Target: dinucleoside polyphosphate hydrolase from Liberibacter

Target sequence: MYRRGVGILILNQDDLVWVGRRCFHDNNKHLSLWQMPQGGINPQEDPLDAAYRELYEETGIKSISLLGQGDSYIQYDFPAHCIQENGYVGQMQKWFAFRFQGLTSEICVDRTAYGYESEFDAWTWVSLWDTPNIVVDFKKEAYRQVVADFAYLIKSEPMG

Starting binder: MTEEEKEELRKELRKHIDIIYKDDPGKGAIMFSHLEAAMKRANPEQLKFLLEVMEERAKAKEAQ

Predicted complex (target, then binder):
């Protein structure tokens, strides 16, 4: 039993990727809390619609254009001590990549004024290649697959 | 990395892609095209990363 969800890769004009720092969890130790936006797909909801909805709910971002999507769901298991009470043992996520085309002021992770719980308390732009090293350990292999699937989108490569 | 070394990596990636997408060659062609584009700009550490990921996926597909 895997939770169906979406993962969202947002590139800025420098081909850096948006990551957020998750709000404090009661049982978290001092682990890396950074991740790309993600969320569950509602019953009968199209995965792309879920990607737009989750992105807005978590970050306020709307000014995007679709760059591509992954071919397959990317799966990861929760650690045994983190298996959720609803019976999910992990997630299966459809990944979408978008170009951010808005002003930085559009990005807002404090979602409480909009009727949502905030998922993140900070955000930044990072290299796609670094994302497997900043995410919680049990997502590392999933993020390595995300990087391999979307590395073709990175064109601003090197200032030597 | 020499052009010879790049070509050997390209061949190895193609083998892995053919395994991963054996049931959907059209998707395999798209993914290989994406990997080729990524390889053009990747440094040696990034190339190793890509090869390792695709090798792991191919092994998982073969175990099914």
């Amino acid at each position: 039993m895997y939770r169906r969800g979406v993962g969202i890769l947002i590139l800025n004009q420098d081909d850096l990727v948006w990551v957020g720092r998750r709000c404090f969890h009661d049982n978290n130790k001092h682990l890396s809390l950074w991740q790309m936006p993600q969320g569950g797909i509602n019953p009968q909801e199209d995965p792309l619609d879920a990607a737009y909805r989750e992105l807005y709910e978590e970050t306020g971002i709307k000014s995007i254009s679709l760059l591509g999507q992954g071919d397959s769901y990317i799966q990861y298991d929760f650690p045994a001590h983190c298996i959720q009470e609803n019976g999910y043992v992990g997630q299966m996520q459809k990944w979408f990549a978008f170009r951010f085309q808005g002003l930085t002021s559009e990005i807002c992770v404090d979602r409480t004024a909009y009727g949502y719980e905030s998922e993140f308390d900070a955000w930044t732009w990072v290299s796609l290649w670094d994302t497997p090293n900043i995410v919680v350990d049990f997502k590392k292999e999933a993020y390595r697959q995300v990087v391999a699937d979307f590395a073709y989108l990175i064109k601003s490569e090197p200032m030597g | 990395m020499t052009e010879e070394e790049k070509e050997e990596l390209r061949k190895e990636l193609r083998k892995h892609i053919d395994i991963i997408y054996k049931d959907d060659p059209g998707k395999g062609a798209i993914m290989f095209s994406h990997l080729e584009a990524a390889m053009k700009r990747a440094n040696p550490e990034q190339l190793k990363f890509l090869l390792e990921v695709m090798e792991e996926r191919a092994k998982a597909k073969e175990a099914q």

All structures and binding outcomes here come from computational prediction, not from measurement.

## Design 1: H34I/F49D

The predicted consequence of H34I/F49D for complex formation is a large loss against the starting binder, the first reference. Binder H34, in helix 2, rests against target Y152, and F49, in helix 3, against target W129, P132, R144 and V147. The variant has no reliable docked structure. Placing a carboxylate on that largely nonpolar patch is a plausible cause.

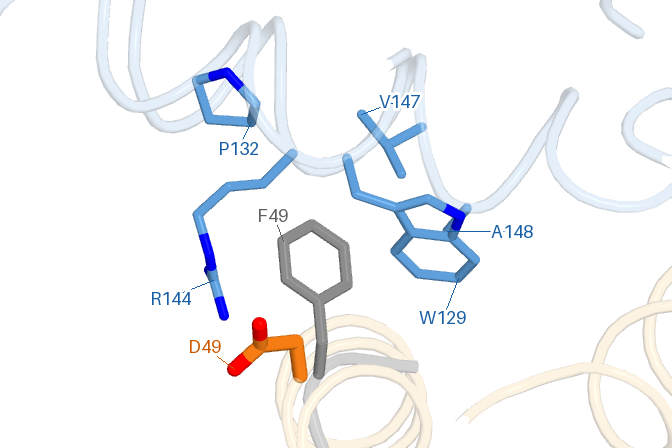
F49D laid onto the reference pose near target W129, P132, R144 and V147, with the old side chain gray, the new one orange and target residues blue. Throughout, dashed lines are the polar contacts of just the one model drawn; the text follows the consensus of the predictions, so the two can differ.

## Design 2: E52D/R57Y

Once E52D/R57Y is in the sequence, predicted affinity is much lower. In helix 3, E52 forms a salt bridge with target R144, and R57 with target D149. The shorter aspartate hardly reaches R144, while tyrosine keeps the packing on target Q145 but has no positive charge for D149. Losing both ion pairs probably explains the drop.

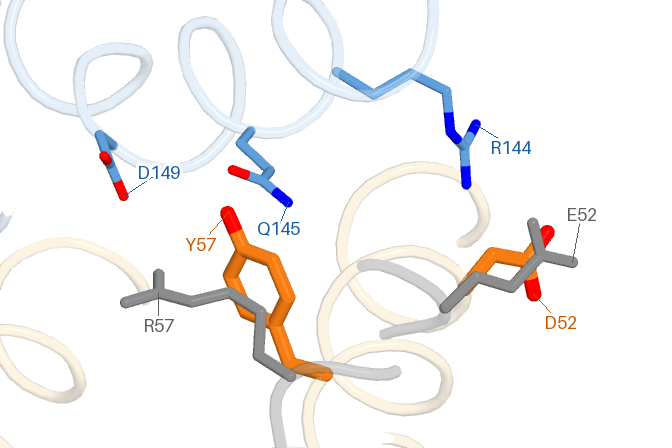
R57Y and E52D with target R144, Q145 and D149.

## Design 3: H34L/F49W

The H34L/F49W variant is predicted to bind far worse, and its placement on the target is uncertain. Tryptophan may be too bulky for the site beside target W129, and leucine lacks the polar ring that H34 lays against target Y152. Either could be responsible.

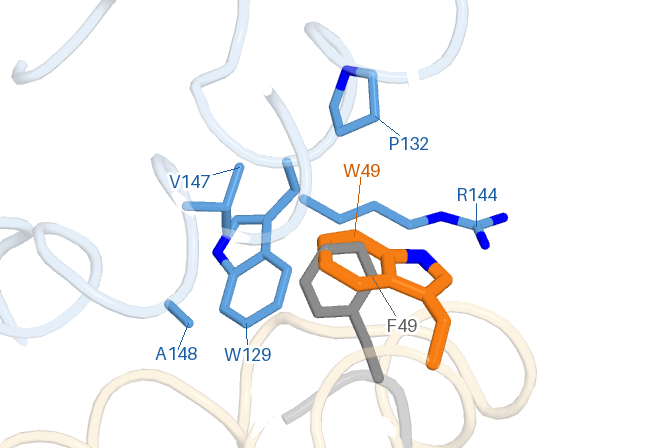
F49W with target W129, P132, R144 and V147.

## Design 4: R41E/R57W

The binder receives R41E/R57W, and the computed outcome is a steep decline, with no dependable complex. R41, in helix 2, hydrogen-bonds to the backbone of target Y152 and I154 and lies against I154 and K155. A glutamate side chain cannot donate those bonds, and tryptophan at 57 cannot replace the salt bridge to target D149.

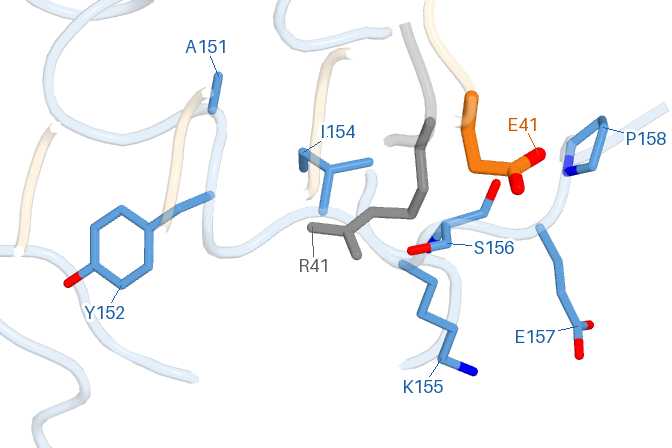
R41E with target Y152, I154 and K155.

## Design 5: L35A/E56D

The L35A/E56D variant shows reduced binding in the prediction. L35, in helix 2, only grazes target A148, and alanine makes no lasting contact. At 56, in helix 3, aspartate behaves like glutamate, pairing with target R144 while sitting near the like-charged target E141. The binder's E52 loses its own bridge to R144, which may account for the decline.

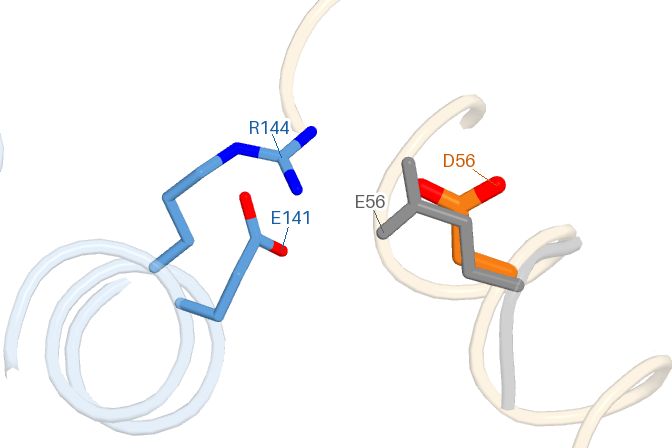
E56D with target E141 and R144.

## Design 6: F49Y/E56S

With F49Y/E56S in place, the modelled binder engages the target far less well than the reference does. Tyrosine keeps target W129, R144 and V147 and adds a hydrogen bond to the R144 backbone, but loses P132. Serine escapes the repulsion from target E141 yet gives up the R144 salt bridge and holds no steady contact. The new hydrogen bond apparently does not cover these losses.

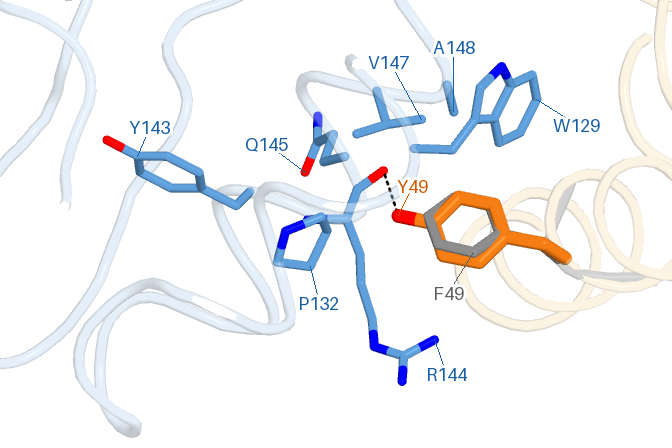
F49Y with target W129, P132, R144 and V147.

## Design 7: L50F/E56L

For L50F/E56L, the predicted effect on complex formation is a large loss, and no convincing binding mode emerges. L50, in helix 3, fits against target W129 and A148, where a phenyl ring may be too large. Leucine at 56 also puts a nonpolar group between the charges of target E141 and R144.

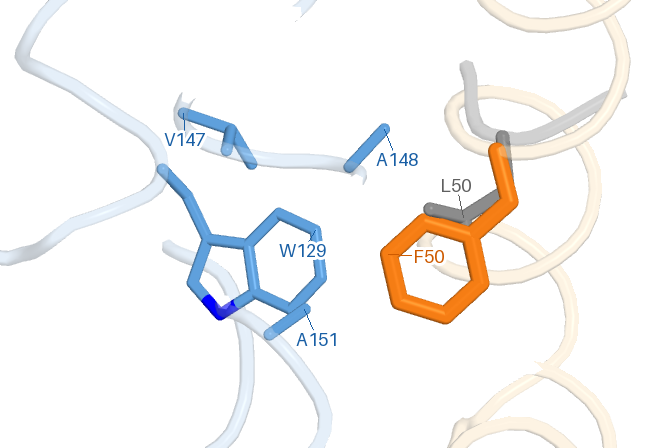
L50F with target W129, V147, A148 and A151.

## Design 8: Q46I/R57N

After Q46I/R57N, expected affinity is much lower, and the binder is not reliably placed. Q46, in helix 3, lies against target W129, and the branched isoleucine may fit there poorly. Asparagine is short and neutral, so the ion pair between position 57 and target D149 cannot form.

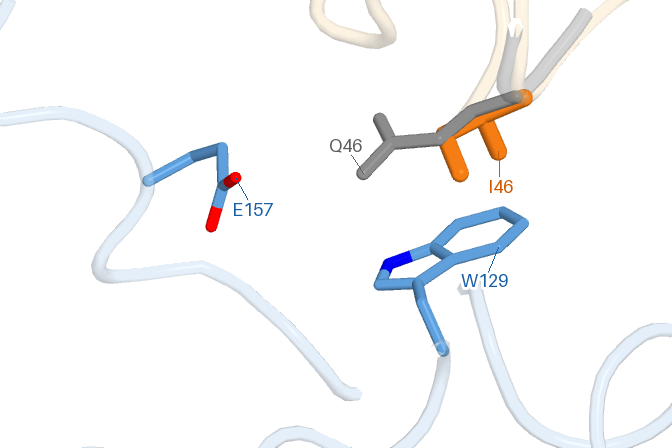
Q46I laid onto the reference pose near target W129 and E157.

## Design 9: A37P/A38D

The A37P/A38D variant binds far worse in the model, with no trustworthy docking. In helix 2, A37 just brushes target Y152 and A38 sits against target A151. Proline likely distorts the helix, and aspartate brings a charge up to a nonpolar methyl group.

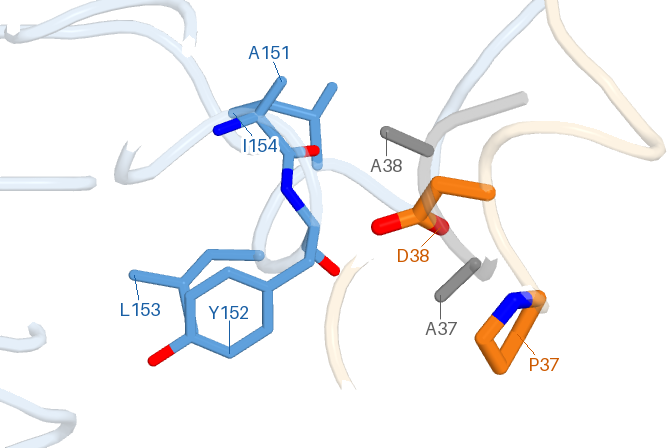
A38D and A37P laid onto the reference pose near target A151 and Y152.

## Design 10: M31K/E56R

The change is M31K/E56R, and the predicted outcome is an improvement. M31, in helix 2, lies against target D71 and D149 without complementing their charge, whereas lysine forms a salt bridge with D149. Arginine at 56 trades the bridge to target R144 for packing and a bridge to E141, formerly a source of repulsion. Both mutations put positive charge opposite an acid, though their shares of the gain are unknown. This design becomes the reference.

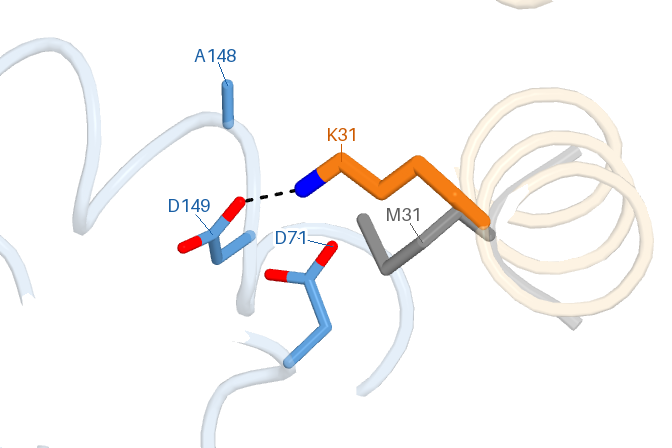
M31K with target D71, A148 and D149.

## Design 11: Y21F/Q46V

The Y21F/Q46V variant shows sharply reduced predicted binding, and no well-defined complex. Y21, in helix 1, touches and hydrogen-bonds to target D71, and phenylalanine lacks the hydroxyl for that bond. Valine shortens the side chain facing target W129. Both are plausible costs.

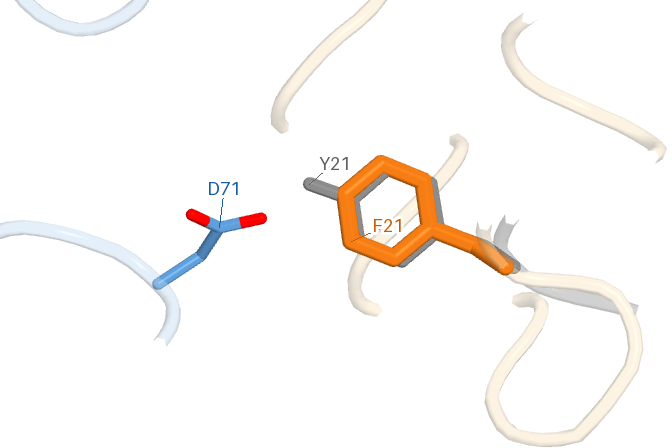
Y21F laid onto the reference pose near target D71.

## Design 12: F32L/H34N

With F32L/H34N, the target is predicted to be engaged less well than by the reference. Neither residue at 32, in helix 2, makes sustained contact with the target. Asparagine at 34 still touches target Y152, but binder K31 stops packing on target D149. The smaller side chains may let the helix shift, although the contacts do not settle the cause.

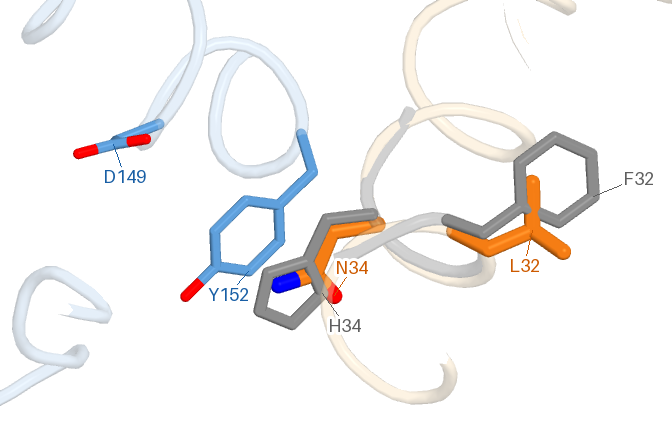
H34N and F32L with target D149 and Y152.

## Design 13: A38V/F49L

A38V/F49L has a computed consequence for complex formation: a gain. Valine extends the contact at 38 from target A151 to W129 and Y152. Leucine at 49 keeps target W129, R144 and V147, exchanging P132 for A148. Enlarging one side chain and trimming the other may seat the helices better on this nonpolar surface.

Elsewhere, binder K31 moves off target D149 into a salt bridge with D71, R57 gains a hydrogen bond to target Q145, and K27, in helix 2, loses one to the D71 backbone. This design is the new reference, carrying M31K/E56R with it.

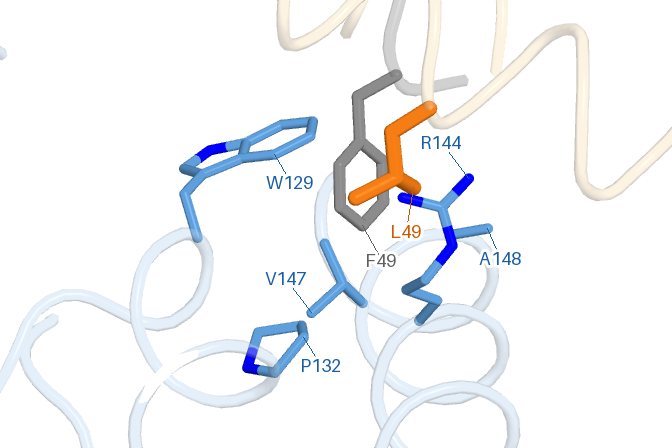
F49L with target W129, P132, R144, V147 and A148.

## Design 14: Q46K/R57L

Once Q46K/R57L is introduced, predicted affinity falls steeply. Lysine stays on target W129 and adds a salt bridge to E157, while binder K31 gains a hydrogen bond to the target A148 backbone. Leucine at 57 still touches target Q145 but loses both the hydrogen bond to it and the D149 bridge. Binder L49 also slips off R144 and A148, and K27 off D71. Removing R57 is the likelier cause, as in other designs that replace it.

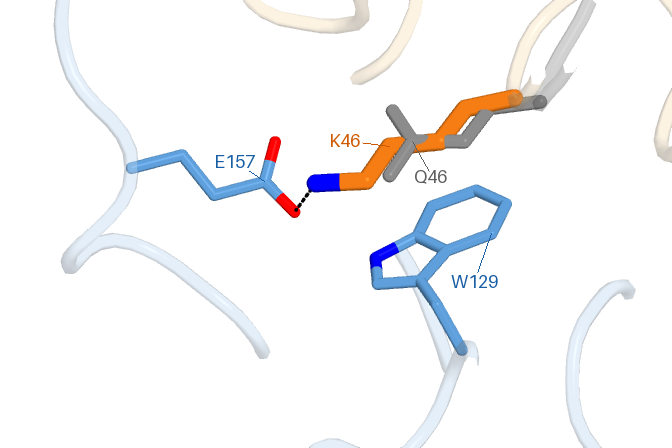
Q46K with target W129 and E157.

## Design 15: Q46V/L49F

The Q46V/L49F variant is expected to bind far worse, and its docked position is unreliable. Both positions face target W129. Phenylalanine at 49 is accommodated in earlier references, which casts suspicion on Q46V, shared with design 11. However, the ring may also fit less well now that the binder has V38.

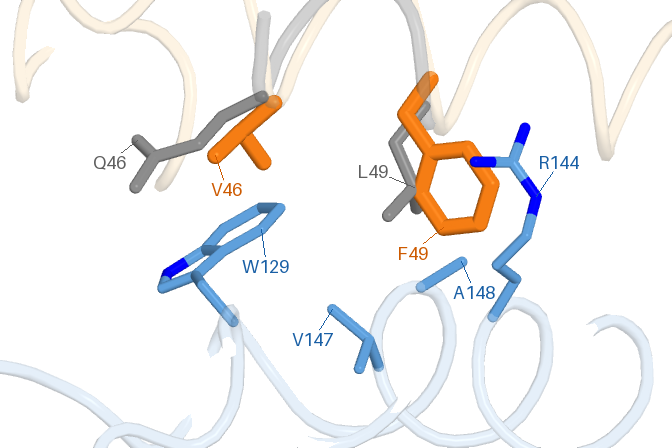
L49F and Q46V laid onto the reference pose near target W129, R144, V147 and A148.

## Design 16: E52D/M54F

The binder takes E52D/M54F, and the predicted outcome is essentially no change. Aspartate keeps the salt bridge to target R144 this time. M54, in helix 3, only skims target A148 and D149; phenylalanine packs against A148, but binder K27 loses its packing on target D71. The tolerance of E52D here points toward R57Y as the main cost in design 2, though the backgrounds differ. Neither mutation is kept.

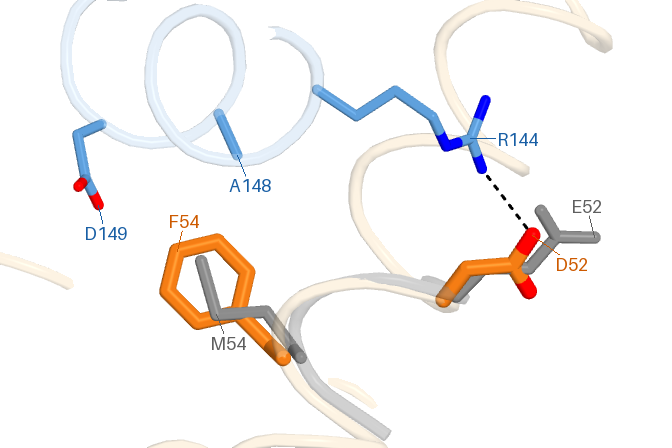
M54F and E52D with target R144, A148 and D149.

## Final design

The best is design 13, with M31K/A38V/F49L/E56R and a confidently modelled interface predicted to bind better than the starting one.

Final binder: MTEEEKEELRKELRKHIDIIYKDDPGKGAIKFSHLEAVMKRANPEQLKLLLEVMERRAKAKEAQ

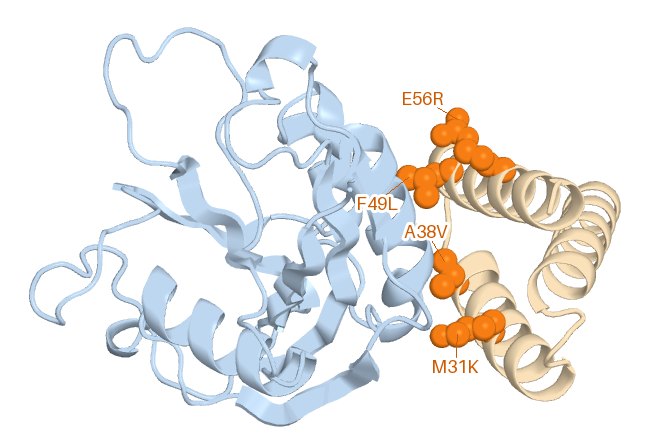
The final complex, with the target pale blue, the binder pale orange and side chains that differ from the start as orange spheres.

## What the target wants

Because mutations come in pairs, preferences at single positions are inferences. The predictions favor medium-sized aliphatic side chains on the patch formed by target W129, V147, A148, A151 and Y152, supplied by binder V38, L49, L50 and V53. Designs with a charge at 38 or 49, a ring larger than phenylalanine at 49, or phenylalanine at 50 all fare poorly.

Around that patch, they favor complementary charges and hydrogen bonds: binder K31 and Y21 at target D71, R56 at E141, an acid at 52 for R144, and R57 at Q145 and D149. Every design replacing R57 is predicted to bind far worse.

They also favor keeping binder H34 against target Y152 and Q46 against W129, and avoiding proline within helix 2. Binder R41 is no longer a notable contact in the final model, though its only replacement, glutamate, is part of a much poorer design.